# Reshaping a helical minibinder against ribosomal protein eS19

Target sequence: MVTVYDVPAEKLILKVAEKLKGCDAIEAPAWAEFAKTGRHTEKAPAQEDWWYTRSAAILRKLYVKGPMGSSKLAAEYGGYADKGSMPNRAIKGSRNIARKCMMQLENAGYLVSIEKKGRGISPSGMSLLDNTAKEVYDEMKA

Starting binder sequence: DRALREFARFIMRQLRRNVRYFRGQSEYQLARWIYYLARFYFPGGRYSDYYLRMYAEYLAREFIRRYLRQ

The target was small ribosomal subunit protein eS19 from a Candidatus Methanomethylophilaceae archaeon. The 70-residue binder laid its first helix along target Val112 to Glu115, a strand running into a loop. Its second helix covered target Ile121 to Asp130 and reached Leu62 to Pro67. All structures and binding outcomes here were computed, and none was measured.

Each step changed the current lead, meaning the best binder so far, and changes were carried forward only where stated.

## The rim of the site

The first step changed Tyr28 to Leu, and computed binding stayed level. The tyrosine, on the second helix, had only grazed target Met1 and leucine found no lasting partner, so there was apparently little to lose.

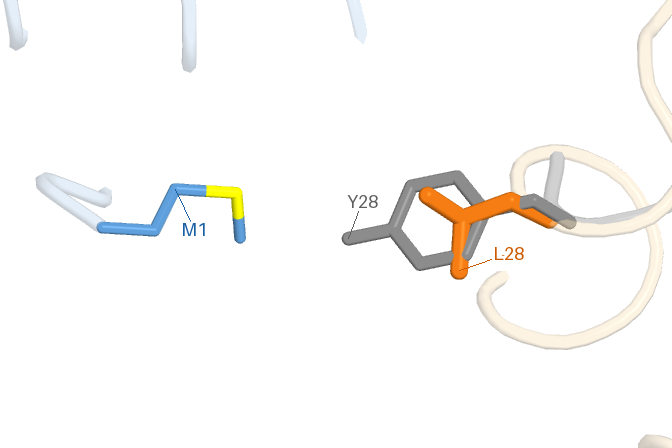
Binder Tyr28 to Leu beside target Met1, with the old side chain gray, the new one orange and target residues blue. These views use one predicted model apiece and draw its polar contacts as dashes; the text counts only contacts that most of the models share.

Arg17 to His, on the first helix, also scored about even with the current lead. Arginine had rested against target Glu115 and histidine did not, suggesting that this contact mattered little despite the opposite charges.

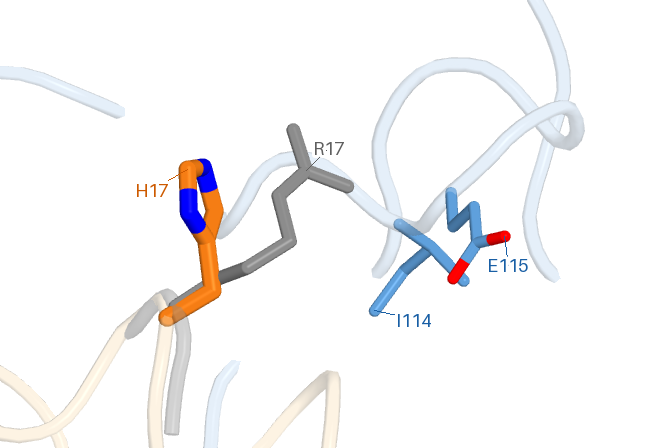
Binder Arg17 to His, with target Ile114 and Glu115.

## The hydrophobic face around target Val112 and Pro123

Phe10 to Met, Tyr21 to Met, Tyr36 to Glu and Phe40 to Leu together made the modelled interaction far weaker. Each replacement touched less of the target than the ring before it. Glu36 kept only target Met126, losing Tyr63, Ile121 and a hydrogen bond to the Leu62 backbone, while binder Gln14 let go of target Glu115. A carboxylate on a hydrophobic patch was plausibly costly, though its share could not be separated.

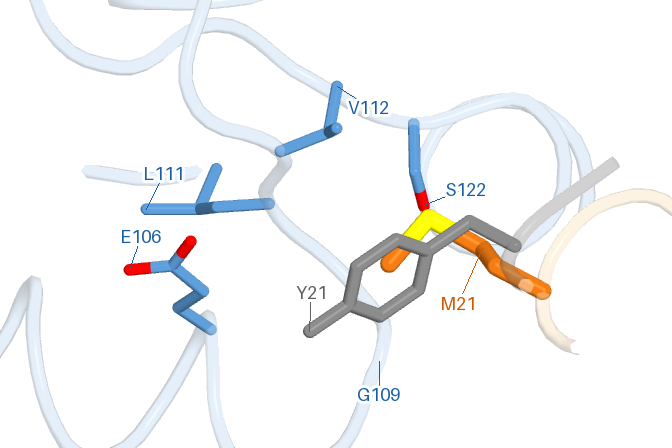
Binder Tyr21 to Met, with target Glu106, Gly109 and Val112.

With Tyr21 to Val alone, computed binding went up, and this design became the current lead. Valine kept the first helix's contact with target Val112 but gave up Gly109 and a hydrogen bond to the Glu106 backbone. Binder Phe22 now reached Val112 too, and binder Tyr36 gained a hydrogen bond to the target Tyr63 backbone. The smaller side chain may have let the rest of the interface settle better.

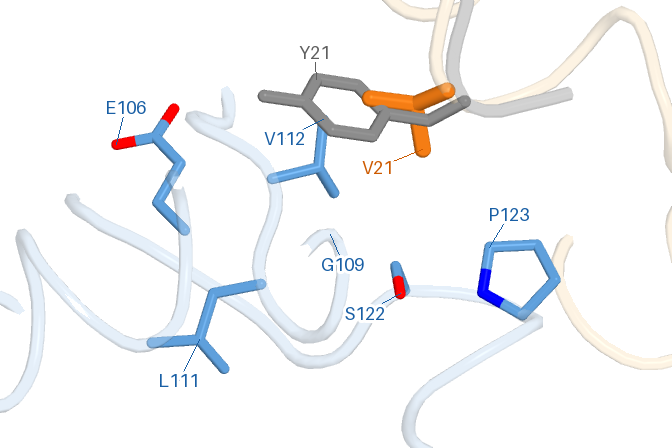
Binder Tyr21 to Val, with target Glu106, Gly109 and Val112.

Gln25 to Ser with Gln29 to Met left predicted binding essentially unchanged. In the binder's loop, serine lost the hydrogen bond to target Ser124 and most contact with Pro123, while methionine, on the second helix, settled against that proline. Loss and gain may have cancelled.

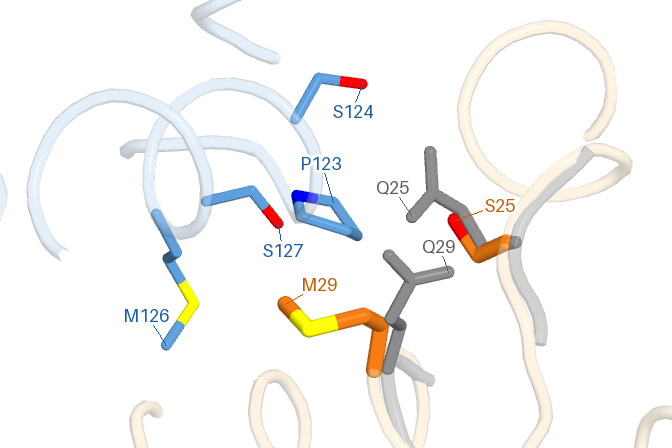
Binder Gln25 to Ser and Gln29 to Met, with target Pro123 and Ser124.

Changing Trp33 to Ile and Tyr36 to Trp, in the middle of the second helix, was computed to be strongly unfavorable. Isoleucine lost target Ile114 and Met126 and, lacking the indole NH, the hydrogen bond to the Ile121 backbone. Trp36 spread over more of the target but dropped the bond to its Leu62 backbone. The placement of the rings and their donors seemed to matter more than extra reach.

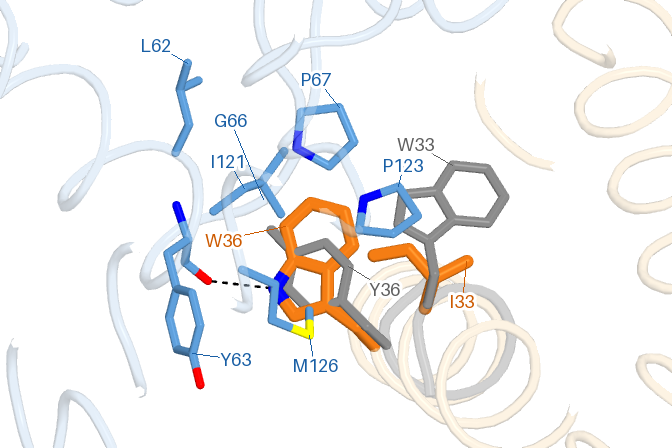
Binder Trp33 to Ile and Tyr36 to Trp, with target Leu62, Tyr63, Ile121 and Met126.

The design with Ala8 to Gly and Phe22 to Met was predicted to bind more tightly and took over as the current lead. Both changes lay in the first helix. Position 8 had no lasting target contact either way, and methionine met target Val112 and Pro123 just as phenylalanine had. The contacts did not explain the gain or show which change supplied it.

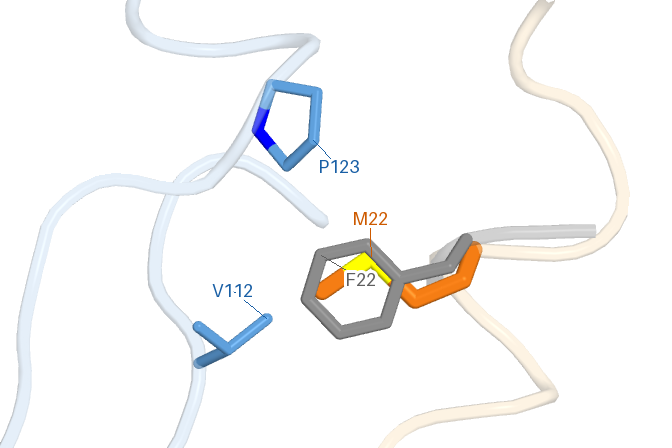
Binder Phe22 to Met, with target Val112 and Pro123.

Val21 to Leu plus Phe40 to Leu made no appreciable difference to computed binding. Leu21 held target Val112 and added Gly109. Leu40 merely brushed target Gly66, where the ring had covered Val64 to Gly66, and binder Leu37 left target Pro67. Either that edge contributed little or the changes offset each other.

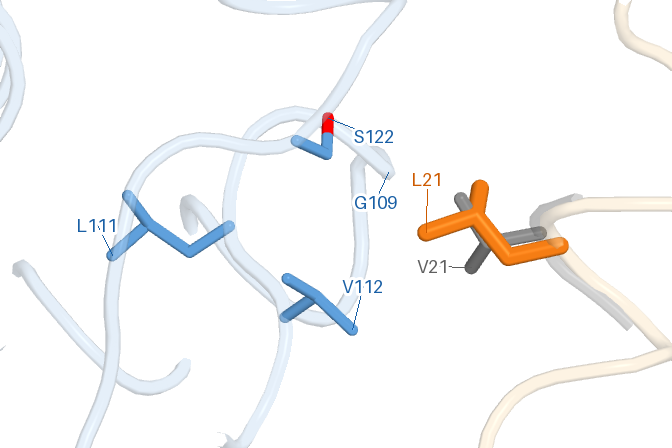
Binder Val21 to Leu, with target Gly109 and Val112.

## The target strand and the flanks of the site

Computed binding fell sharply with Phe10 to Ile, Arg17 to Tyr, Asn18 to Phe and Arg32 to Leu. Ile10 lost target Ile114, Tyr17 lost Glu115, Phe18 lost the hydrogen bond to the Ser113 backbone, and Leu32 could not keep the salt bridge to Asp130. Binder Gln14 also came off target Glu115. The added hydrophobic surface apparently could not replace these pairings.

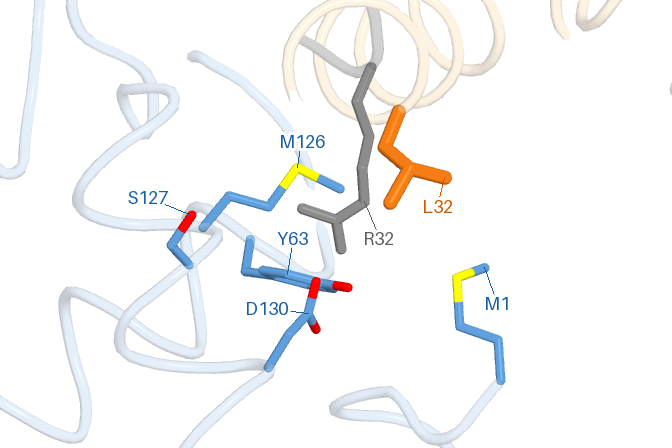
Binder Arg32 to Leu, with target Met126 and Asp130.

The next step combined Met12 to Phe, Arg17 to Tyr, Asn18 to Ile and Gln25 to Val, and scored far below the current lead. Neither Phe12 nor Tyr17 engaged the target. Ile18 and Val25 still lay against target Val112 and Pro123 respectively, but without side-chain amides their hydrogen bonds to Ser113 and Ser124 were gone, a likely part of the cost.

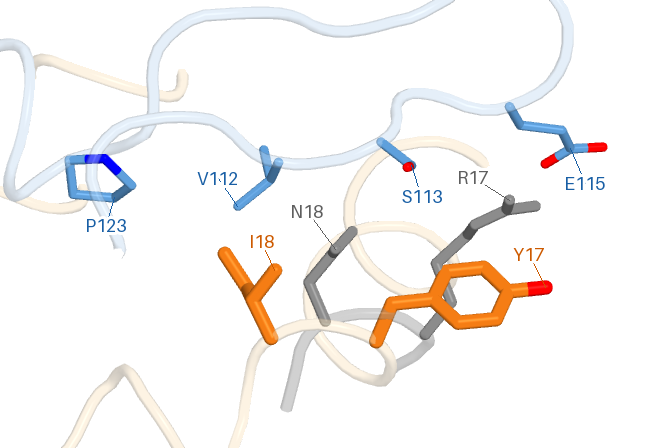
Binder Asn18 to Ile and Arg17 to Tyr, with target Val112, Ser113 and Glu115.

After Val19 to Leu, Val21 to Arg, Gln29 to Leu and Glu62 to Arg, the modelled interaction got weaker. Binder positions 19 and 62 stayed off the target, and 29 still only skimmed it. Arg21 recovered the original tyrosine's contacts with target Gly109 and the Glu106 backbone. This again hinted that reaching Glu106 brought no net benefit, although the other changes could have caused the drop.

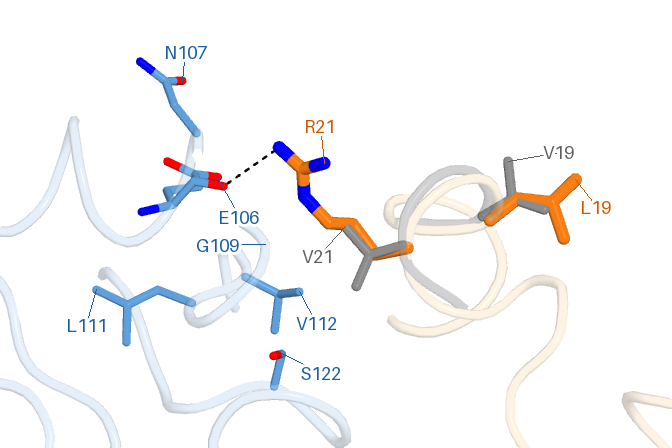
Binder Val21 to Arg and Val19 to Leu, with target Glu106, Gly109 and Val112.

Asn18 to Ile, now by itself, was predicted to bind much more weakly. Isoleucine preserved the contact with target Val112 but lost the hydrogen bond to the Ser113 backbone, and binder Gln14 lost a bond to target Glu115. The asparagine probably held the first helix in register along the strand, where a nonpolar replacement could cover a backbone group without satisfying it. Its removal may also explain much of the damage in the earlier combinations that replaced it.

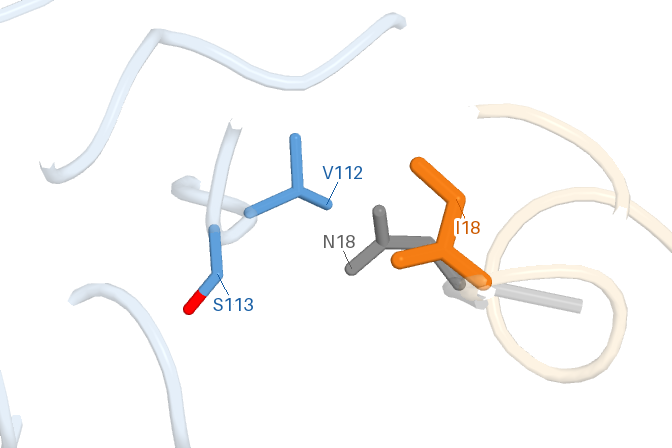
Binder Asn18 to Ile, with target Val112 and Ser113.

Gln25 to Ser and Gln29 to Met came up again, this time on the lead carrying Gly8 and Met22, and computed binding held steady. Both new side chains touched target Pro123 only lightly, and the hydrogen bond to Ser124 again appeared dispensable.

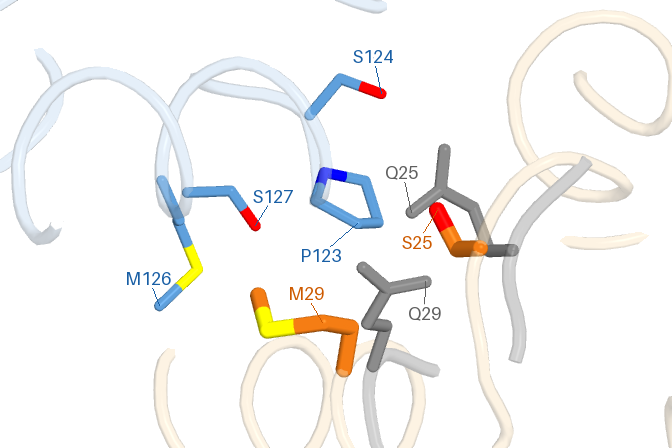
Binder Gln25 to Ser and Gln29 to Met, with target Pro123, Ser124, Met126 and Ser127.

Phe10 to Arg with Gln14 to Val scored below the current lead. The positions traded roles: Arg10 left target Ile114 to bond with the Glu115 backbone, while Val14 gave up glutamine's bonds to Glu115 and leaned on Ile114. Binder Asn18 also lost its bond to target Ser113, and binder Trp33 slipped off Ile114, suggesting that the swap disturbed the wider fit.

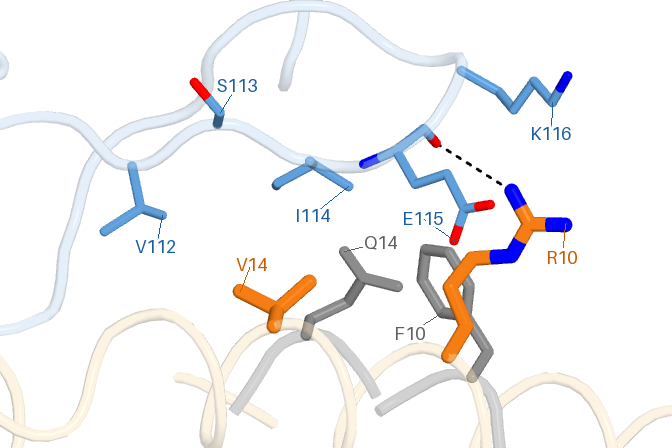
Binder Phe10 to Arg and Gln14 to Val, with target Ser113, Ile114 and Glu115.

## Across both contact helices

Phe10 to Arg, Arg17 to Glu, Trp33 to Met and Phe40 to Asp sent computed binding far down. No reliable bound arrangement emerged, so the new contacts were unknown. Removing the rings that had covered target Ile114, Pro123, Met126 and Val64 to Gly66 may have left too little hydrophobic support.

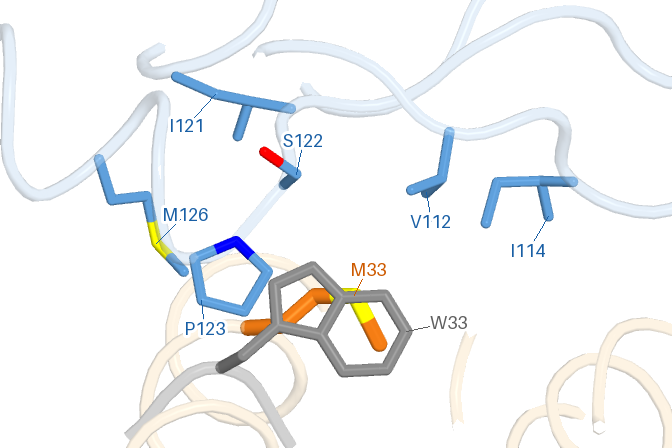
Binder Trp33 to Met, with target Ile114, Ile121, Pro123 and Met126.

Ile11 to Met, Arg17 to Ala, Gln29 to Met and Tyr51 to Arg made the modelled interaction stronger, and all were carried into the current lead. Met29 sat against target Pro123, which glutamine had only grazed, while Ala17 gave up target Glu115. Positions 11 and 51, on the first and third helices, had no lasting target contact. Met29 offered a possible explanation, but it was never tested alone and had brought no gain alongside Ser25.

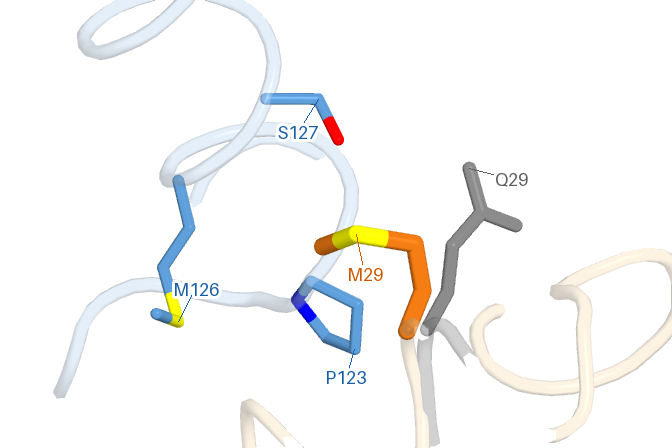
Binder Gln29 to Met, with target Pro123, Met126 and Ser127.

Gln14 to Pro was computed to be highly unfavorable. The hydrogen bonds to the side chain and backbone of target Glu115 vanished, binder Asn18 lost target Ser113, and binder Val21 lost target Val112. Proline lacks a backbone NH and tends to bend helices, so the cost probably reflected distortion as well as the missing amide.

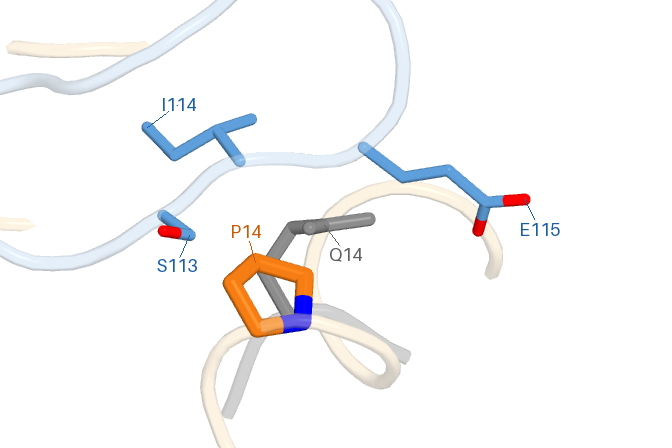
Binder Gln14 to Pro, with target Ser113, Ile114 and Glu115.

With Arg13 to Glu, Gln14 to Asn, Met22 to Glu and Tyr36 to Lys, the design was predicted to bind far more weakly. Glu13 put a negative charge beside target Glu115 in place of a salt bridge, and the shorter Asn14 made no hydrogen bonds there. Glu22 left target Pro123. Lys36 found a hydrogen bond to target Tyr5 but lost Leu62 and Ile121. Repulsion and poorer packing could both have contributed.

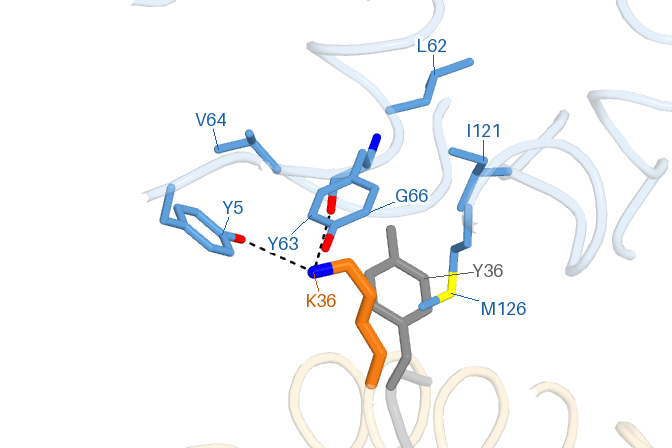
Binder Tyr36 to Lys, with target Tyr5, Leu62, Tyr63 and Ile121.

Phe40 to Leu on its own scored about the same as the current lead. Phenylalanine had lain across target Val64, Lys65 and Gly66, whereas leucine only skimmed Lys65 to Pro67. Close packing at this edge therefore seemed to add little.

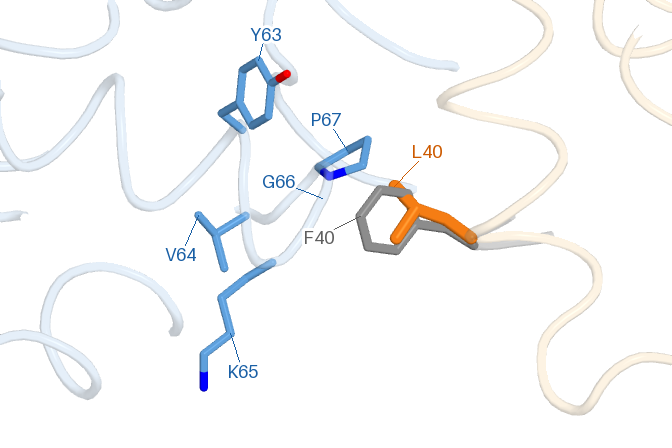
Binder Phe40 to Leu, with target Val64, Lys65, Gly66 and Pro67.

## The whole interface

Best design overall: DRALREFGRFMMRQLRANVRVMRGQSEYMLARWIYYLARFYFPGGRYSDYRLRMYAEYLAREFIRRYLRQ

This design carried Ala8 to Gly, Ile11 to Met, Arg17 to Ala, Tyr21 to Val, Phe22 to Met, Gln29 to Met and Tyr51 to Arg. It scored far above the starting binder, with a confidently predicted interface.

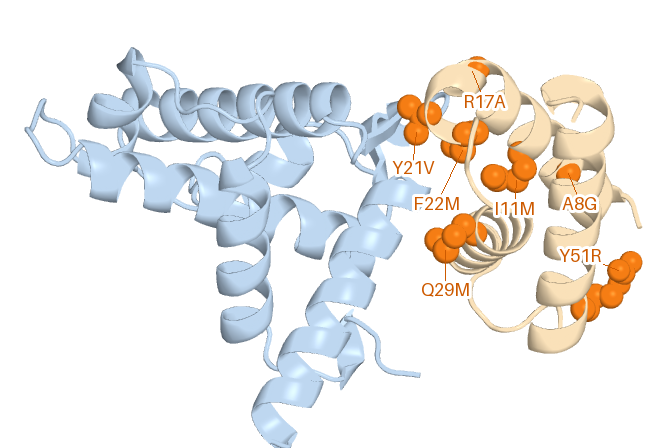
The final complex, with the target pale blue, the binder pale orange and side chains that differ from the start as orange spheres.

Along the target strand, the predictions favored precise polar partners: binder Asn18 for the target Ser113 backbone, and binder Gln14 and Arg13 for target Glu115. The evidence was cleanest for Asn18. On the second helix they favored Trp33 and Tyr36, whose rings covered target Ile114, Pro123, Met126 and Tyr63 while bonding to the backbone. Support for these, and for binder Phe10, Arg13 and the Arg32 salt bridge to target Asp130, came only from combined changes.

Elsewhere, the predictions favored a compact aliphatic residue at binder position 21 against target Val112, and accommodated methionines at 22 and 29 around target Pro123. Binder positions 17, 25, 28 and 40 each tolerated some substitution. The models argued against a hydrophobic residue at 18 and proline at 14 and, less directly, against an acid beside target Glu115 or charged residues in place of the central aromatic rings.